A three-helix minibinder against Pedobacter Ivy

The starting design was a 68-residue minibinder of three helices, set against the inhibitor of vertebrate lysozyme (Ivy) from Pedobacter. All structures and outcomes described here came from computation, and none was measured in an experiment.

Target sequence: MSVNKYALILLLMVVFSFSSGYAQSKKRVLKPSSYDSKMNAHYDFDYLKRLNGKYPKEAQLLGNNALTRHLKVLLKDRFIFLKNTWAVETPIEIKNNIFQAWGCQQHNCDQTNFLIVVDLNKNVVYCGIKENGMIKTFSEDNSYNQELFDWSNRN

Starting design: SDMAEIARRLIEIKARTDKADDETREKVRVLVENAKRAIADTDEPARVGRFFIRMMEQVLAEGEAAQQ

This is the structural model for those sequences.
């Protein structure tokens, strides 16, 4: 049945009474090293722009590279499951600076599959893991990603 | 109803968030902010809402496990 979007937004606001003052008061000048690491990082994902149309294994997507380092942090102990289970795959797709790679467990693609998304406009990594029908989604900055949402609804 | 179930899950998430450490609470705060924006822009508010609720529950479960 339909849910009124404005009622849902109001519900979120009432239940989670986070004020801008609290967000601002928790904000402080971070050590330059934290911001230097972020600002001094080159666009580590530039190499992904050249992978359109390649298979992930052909591109060594889960090898020793920037995306893999980000995935290890994002997925923690789930990274090993993803890497060791990823067998069947489709070519990498880049549209509108959104990188997508999809793979699945051999002979079980419907129940166990993965989506890796990189928003190359923001340099943010997202990942979806379906394991035996159970879905988990991950976002480096906890932001919304349309491709990840669409993937989760297909399942 | 969909709204009642969503409300129940959000109330439970709030209670769990109040007991969570600062890092976990900040992650939930960001998810709530992003959920409001995404819900405003969608024709499928219930599905987007449940998408974010799932992420909040994951973040809370991880934070709770780290406290053991």
């Amino acid at each position: 049945m339909s849910v009124n979007k404005y009622a849902l937004i109001l519900l979120l606001m009432v239940v989670f009474s986070f004020s801008s003052g609290y967000a601002q008061s928790k904000k402080r000048v971070l050590k330059p090293s934290s911001y230097d690491s972020k600002m001094n990082a080159h666009y580590d994902f530039d190499y992904l722009k050249r992978l359109n149309g390649k298979y992930p294994k052909e591109a060594q997507l889960l090898g020793n590279n920037a995306l893999t380092r980000h995935l290890k942090v994002l997925l923690k102990d789930r990274f090993i499951f993803l890497k060791n289970t990823w067998a069947v795959e489709t070519p990498i797709e880049i549209k509108n600076n959104i990188f997508q790679a999809w793979g699945c467990q051999q002979h079980n693609c419907d129940q166990t599959n993965f989506l890796i998304v990189v928003d190359l406009n923001k340099n943010v990594v997202y990942c979806g893991i379906k394991e035996n029908g159970m879905i988990k989604t991950f976002s480096e900055d906890n932001s919304y990603n349309q491709e990840l949402f669409d993937w989760s609804n297909r399942n | 109803s969909d709204m009642a179930e969503i409300a129940r899950r959000l109330i439970e998430i709030k209670a769990r968030t109040d007991k969570a450490d600062d890092e976990t609470r900040e992650k939930v705060r960001v998810l709530v902010e992003n959920a409001k924006r995404a819900i405003a822009d969608t024709d499928e508010p219930a599905r987007v809402g449940r998408f974010f609720i799932r992420m909040m529950e994951q973040v809370l479960a991880e934070g709770e496990a780290a406290q053991q």

The binder's first helix and part of its second lay along a hydrophobic helix of the target that includes Leu8, Ile9, Leu11, Leu12 and Phe16. Its second helix also reached the target's loop from Asn142 to Tyr144, while its third met the strand around Thr137 and the helix carrying Phe149.

The first design combined P45Y and F52Y and scored far below the start. The binder's Pro45 had rested against target Lys5, and its Phe52 against target Tyr144. With both tyrosines in place, no reliable bound arrangement emerged. Losing a rigid proline at the head of the third helix or adding a hydroxyl to a packed ring could each be responsible.

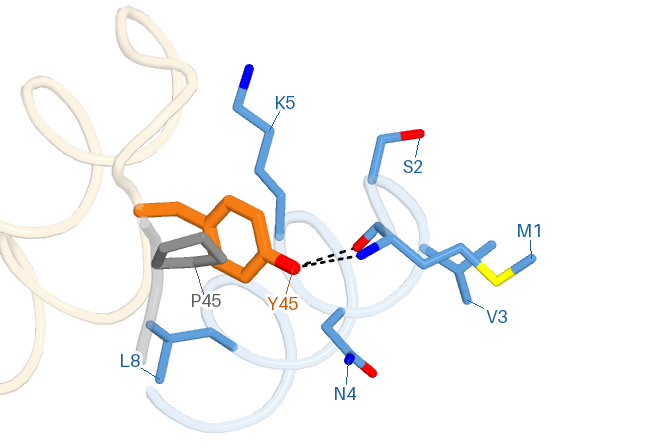
P45Y in close-up, with the old side chain gray, the new one orange and target residues Met1 to Lys5 and Leu8 blue. The close-ups each come from a single predicted structure, whose polar contacts are dashed; the text follows the consensus of the predictions, so the two can differ.

A40L with Q58A also scored below the start. The binder's Leu40 kept the backbone hydrogen bond to target Lys5 and added packing on Tyr6 and Ile9. Its Ala58, however, lost the glutamine's contact with target Lys36's distant counterpart, Lys136, and the hydrogen bond to the Thr137 backbone. That loss may have outweighed the added packing.

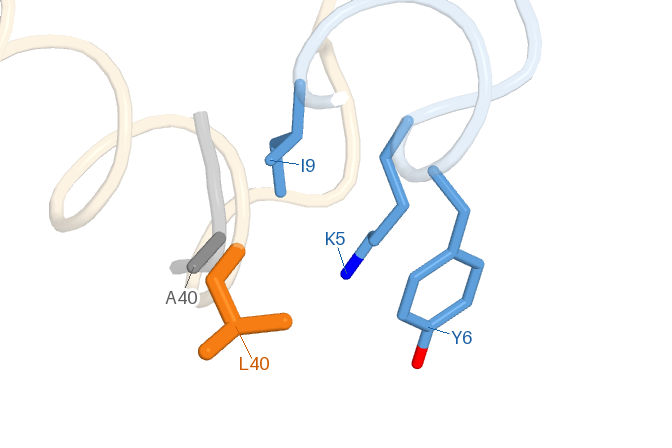
A40L beside target Lys5, Tyr6 and Ile9.

V48I, on its own, was expected to hurt badly. The binder's Val48 had packed on target Phe149, but the isoleucine met Asp110 in a shifted pose. Binder Arg47 also left Phe149, and binder Asn34 lost its hydrogen bond to the target's Asn142 backbone. Apparently there was no room for one extra methylene.

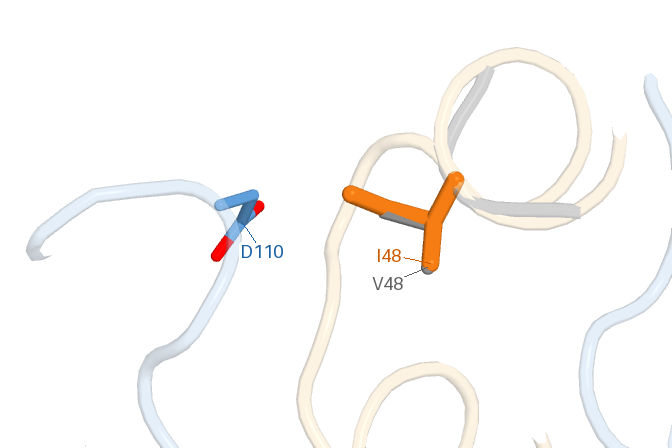
V48I near target Asp110, with the old binder laid onto the new pose.

Pairing V48T with Q58R scored far below the start and gave no dependable pose. Threonine has valine's shape but brings a hydroxyl to the position facing target Phe149, while arginine brings positive charge to the one beside target Lys136. Either could have been unfavorable.

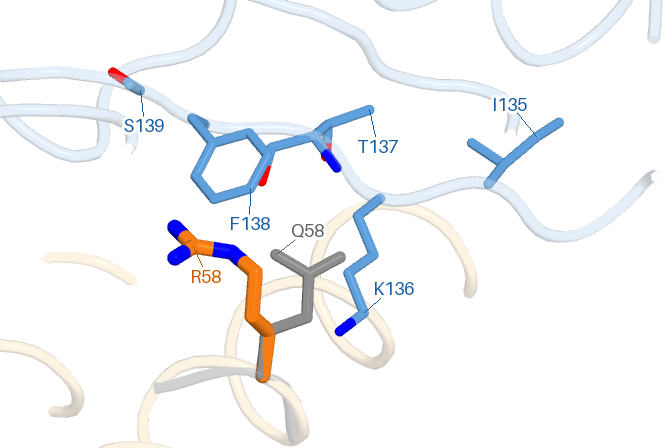
Q58R by target Ile135 to Ser139, with the variant laid onto the earlier design's pose.

R47F and E62I together were expected to hurt severely. The binder's Arg47 had lain against target Phe149, and its Glu62 had only grazed Phe138. Both charged residues became hydrophobic, but the complex could no longer be placed with confidence, so there were no new contacts to explain the result.

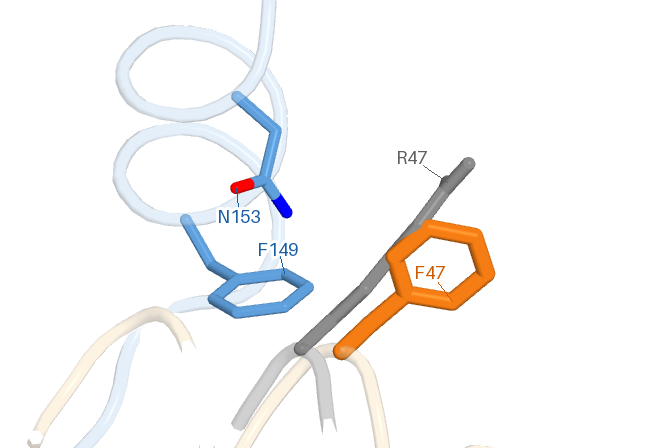
R47F next to target Phe149 and Asn153.

K36M with R47K scored far above the start and became the best design so far. The binder's Lys36 had sat on target Ile9 and Leu12; methionine kept both and reached Met13 too. Binder Lys47 stayed on target Phe149, while binder Asn34 slipped off Ser143. A flexible, uncharged side chain plausibly suits that greasy helix better than lysine, though neither change was tested alone. Both were carried forward.

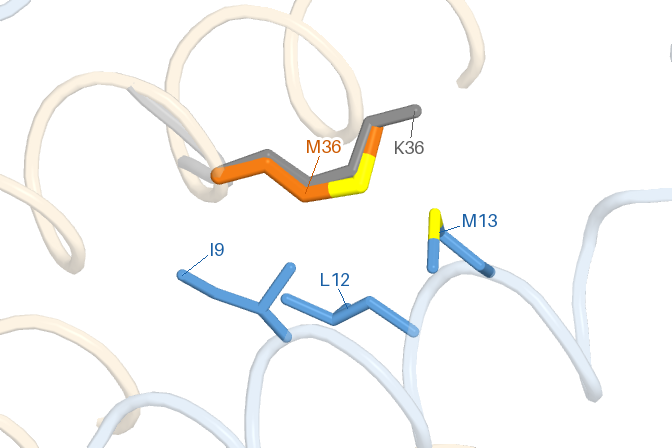
K36M among target Ile9, Leu12 and Met13.

R25K scored level with the best design so far and was not kept. Neither side chain at this position in the binder's second helix held a steady contact with the target, and the positive charge was preserved.

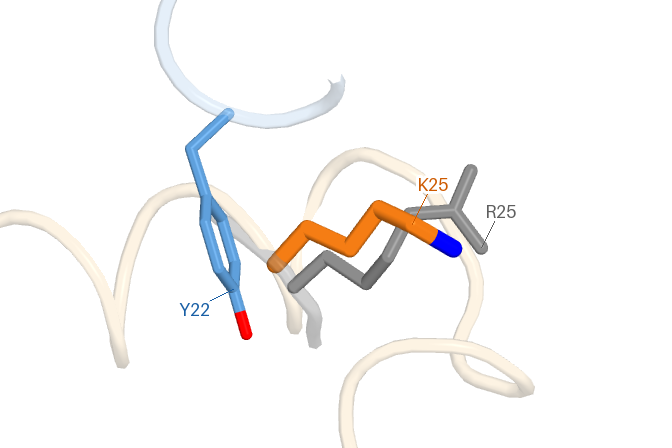
R25K with target Tyr22.

Next came D2I with N34Y, which was expected to hurt a great deal. The binder's Ile2 settled on target Val3, which the aspartate had only brushed. Its Tyr34 lay against target Asn142 and Ser143 but lacked the asparagine's hydrogen bond to the Asn142 backbone. This loop may prefer a small polar partner, although the change at position 2 could share the blame.

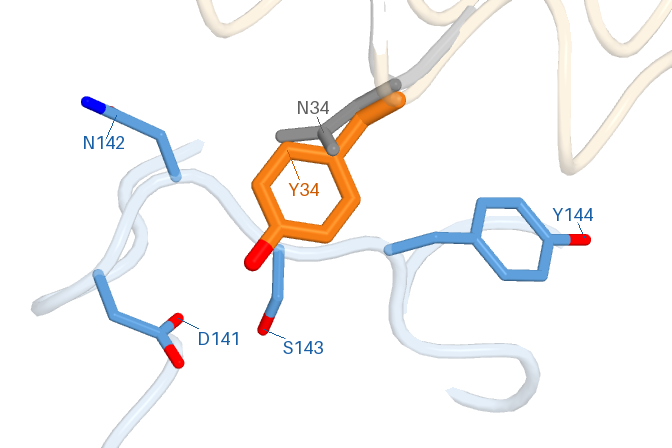
N34Y against target Asp141, Asn142, Ser143 and Tyr144.

I13Y scored far below the best design so far. The binder's Ile13 had packed on target Phe16, whereas tyrosine hardly reached it, and binder Val28 picked up a contact with that ring. A compact aliphatic side chain seems to fit here better than a long aromatic one with a polar tip.

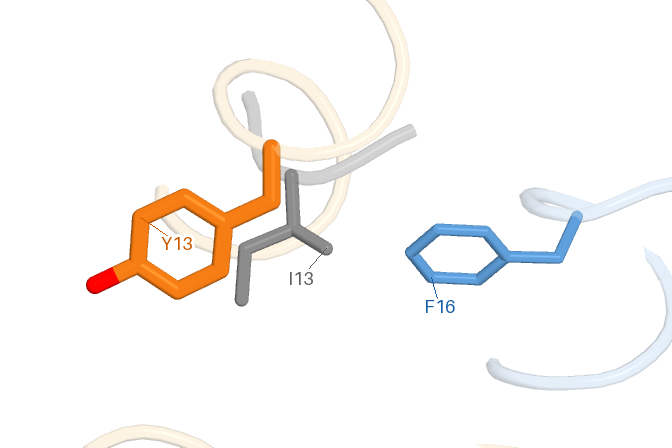
I13Y near target Phe16.

K47S was expected to make little difference, and the lysine stayed. Serine still touched target Phe149, suggesting that this binder position needed neither length nor positive charge.

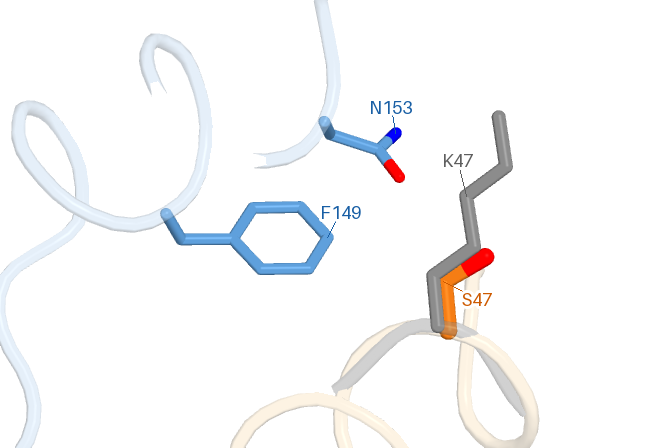
K47S beside target Phe149 and Asn153.

V59A scored above the best design so far and took its place. Neither valine nor alanine at this spot in the binder's third helix touched the target consistently, so the contacts offered no explanation. Alanine favors helices more than branched valine does, and it may have steadied the binder itself.

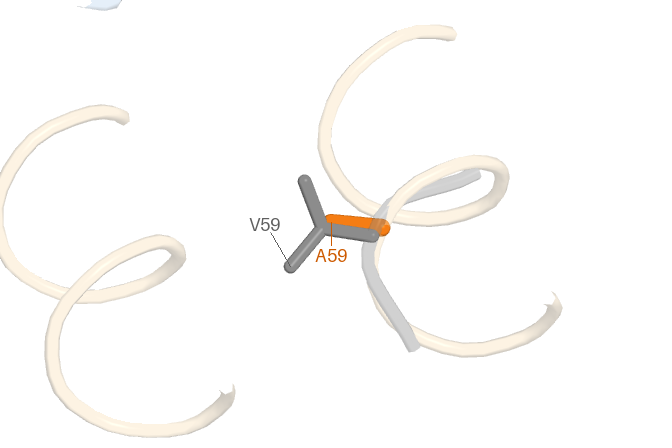
V59A, with no target residue close enough to be drawn.

The combination of K14E and L31F was expected to hurt considerably. The binder's position 14 still packed on target Val15 and Phe16, and its position 31 on Asn142. With the partners unchanged, the cause was unclear; the reversed charge and the added bulk were both candidates.

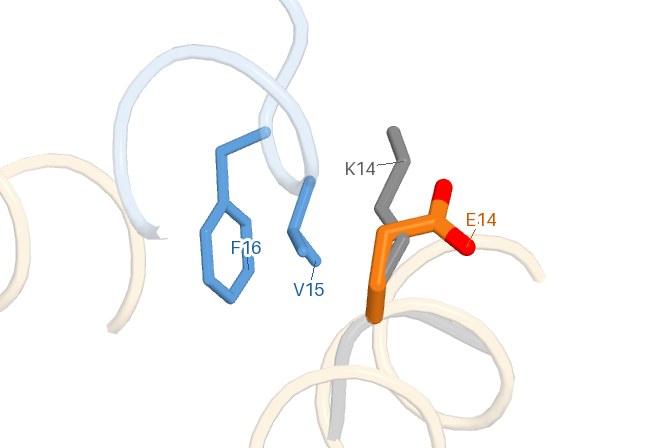
K14E alongside target Val15 and Phe16.

A38M with Q58W scored far below the best design so far. The binder's Met38 stayed on target Tyr144, as alanine had. Its Trp58 spread over target Arg78, Lys136 and Phe138 but gave up the hydrogen bond to the Thr137 backbone. Nearby, binder Met55 gained target Thr137, binder Glu62 formed a salt bridge with target Lys76, and binder Phe51 lost target Ser152. The new contacts evidently did not compensate, though the two changes could not be separated.

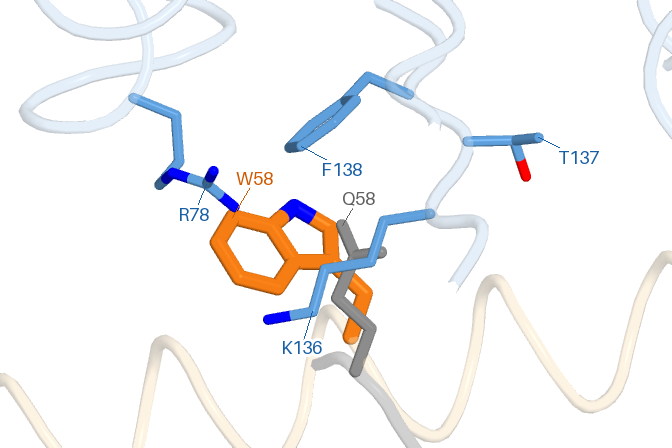
Q58W with target Arg78, Lys136, Thr137 and Phe138.

I6F was expected to hurt. The binder's Ile6 had just skimmed target Leu8 and Leu11, while phenylalanine packed on Val3 and Leu8. Binder Asp2 and Met3 also gained contacts, with target Val3 and Leu11 respectively. The added packing did not account for the decline, but the larger ring may have fitted poorly within the binder.

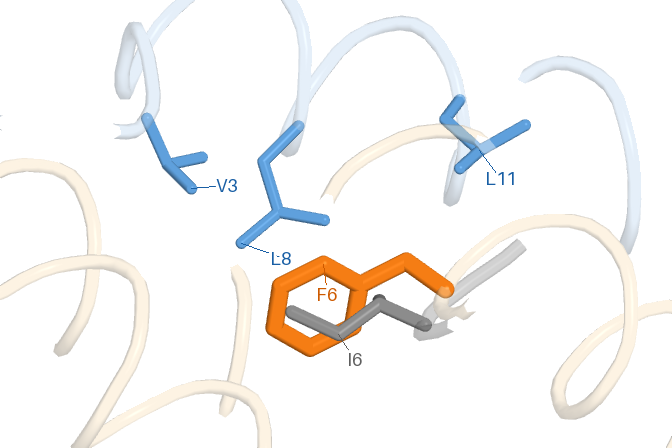
I6F near target Val3, Leu8 and Leu11.

Q58A, this time alone, scored far below the best design so far. Alanine lost the contact with target Lys136 and the hydrogen bond to the Thr137 backbone. The binder's Met55, Glu62 and Phe51 changed partners just as they had with tryptophan at position 58. This isolated the glutamine's importance, and suggested that its amide helps hold the third helix against the target's strand.

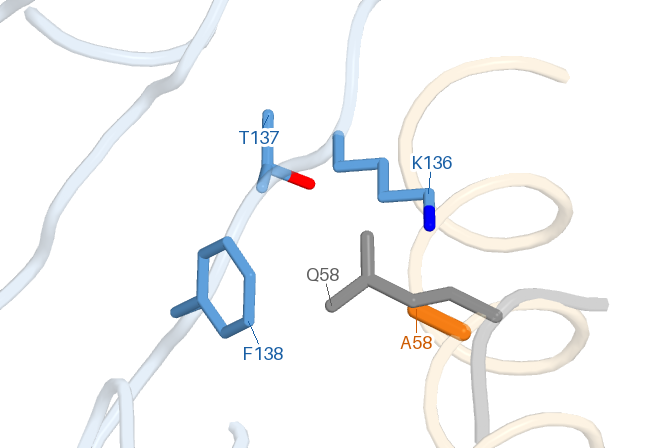
Q58A facing target Lys136, Thr137 and Phe138.

K27S with D41K was expected to help, and both changes entered the best design so far. The binder's Lys27 had packed on target Asn142; serine only grazed it, and binder Val30 gained that contact. Binder position 41 remained at the fringe of target Lys5. In the starting design, Lys27 had been close to target Lys76, so removing its charge may have eased repulsion, but the credit could not be assigned to either change.

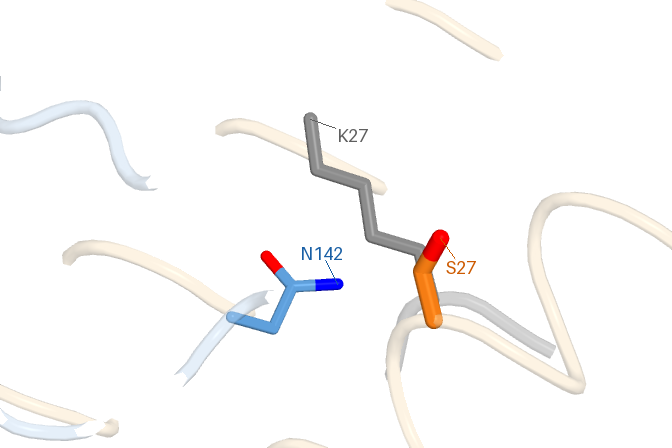
K27S beside target Asn142.

A7M with F51L scored far below the best design so far. The binder's Met7 kept alanine's contact with target Leu11. Its Phe51 had spanned target Thr137, Tyr144, Leu148, Phe149 and Ser152, whereas leucine held only Tyr144 and Phe149, and binder Pro45 came away from target Val3. An underfilled aromatic patch is the likelier explanation, though the methionine was not ruled out.

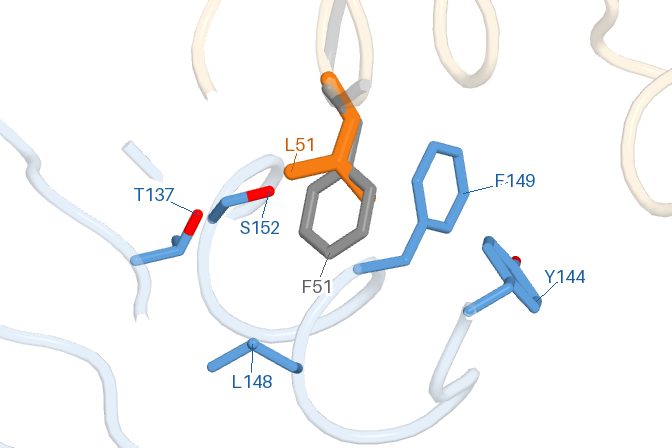
F51L amid target Thr137, Tyr144, Leu148, Phe149 and Ser152.

The best design overall carried K27S, K36M, D41K, R47K and V59A. It scored far above the start, with a confidently predicted interface.

Final design: SDMAEIARRLIEIKARTDKADDETRESVRVLVENAMRAIAKTDEPAKVGRFFIRMMEQALAEGEAAQQ

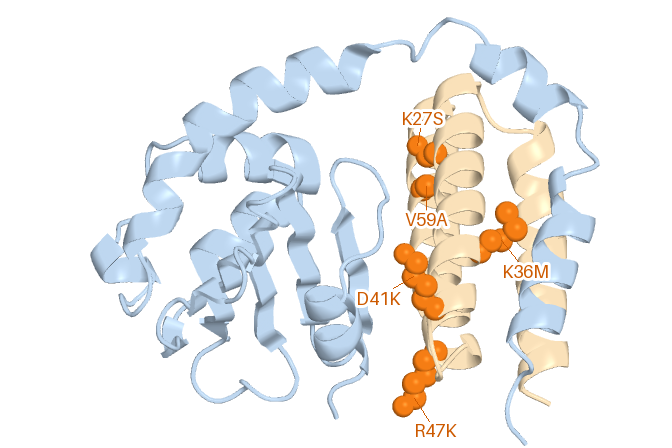
The final complex, with the target pale blue, the binder pale orange and the side chains that differ from the start as orange spheres.

The predictions favored a binder that covers the target's hydrophobic helix, from Leu8 to Phe16, with well-fitted, mostly nonpolar side chains, including Ile13 and Met36. Against the target's Tyr144 and Phe149, they favored valine at binder position 48 and, less certainly, phenylalanine at 51. For exposed target backbone they favored amides: Gln58 to Thr137 and, on weaker evidence, Asn34 to Asn142. Binder position 47 accepted lysine or serine, and alanine was preferred to valine at 59, away from the interface. The changes to avoid were extra bulk at positions 6, 13 and 48, and loss of the glutamine at 58. Added contacts alone were no guarantee of better predicted binding.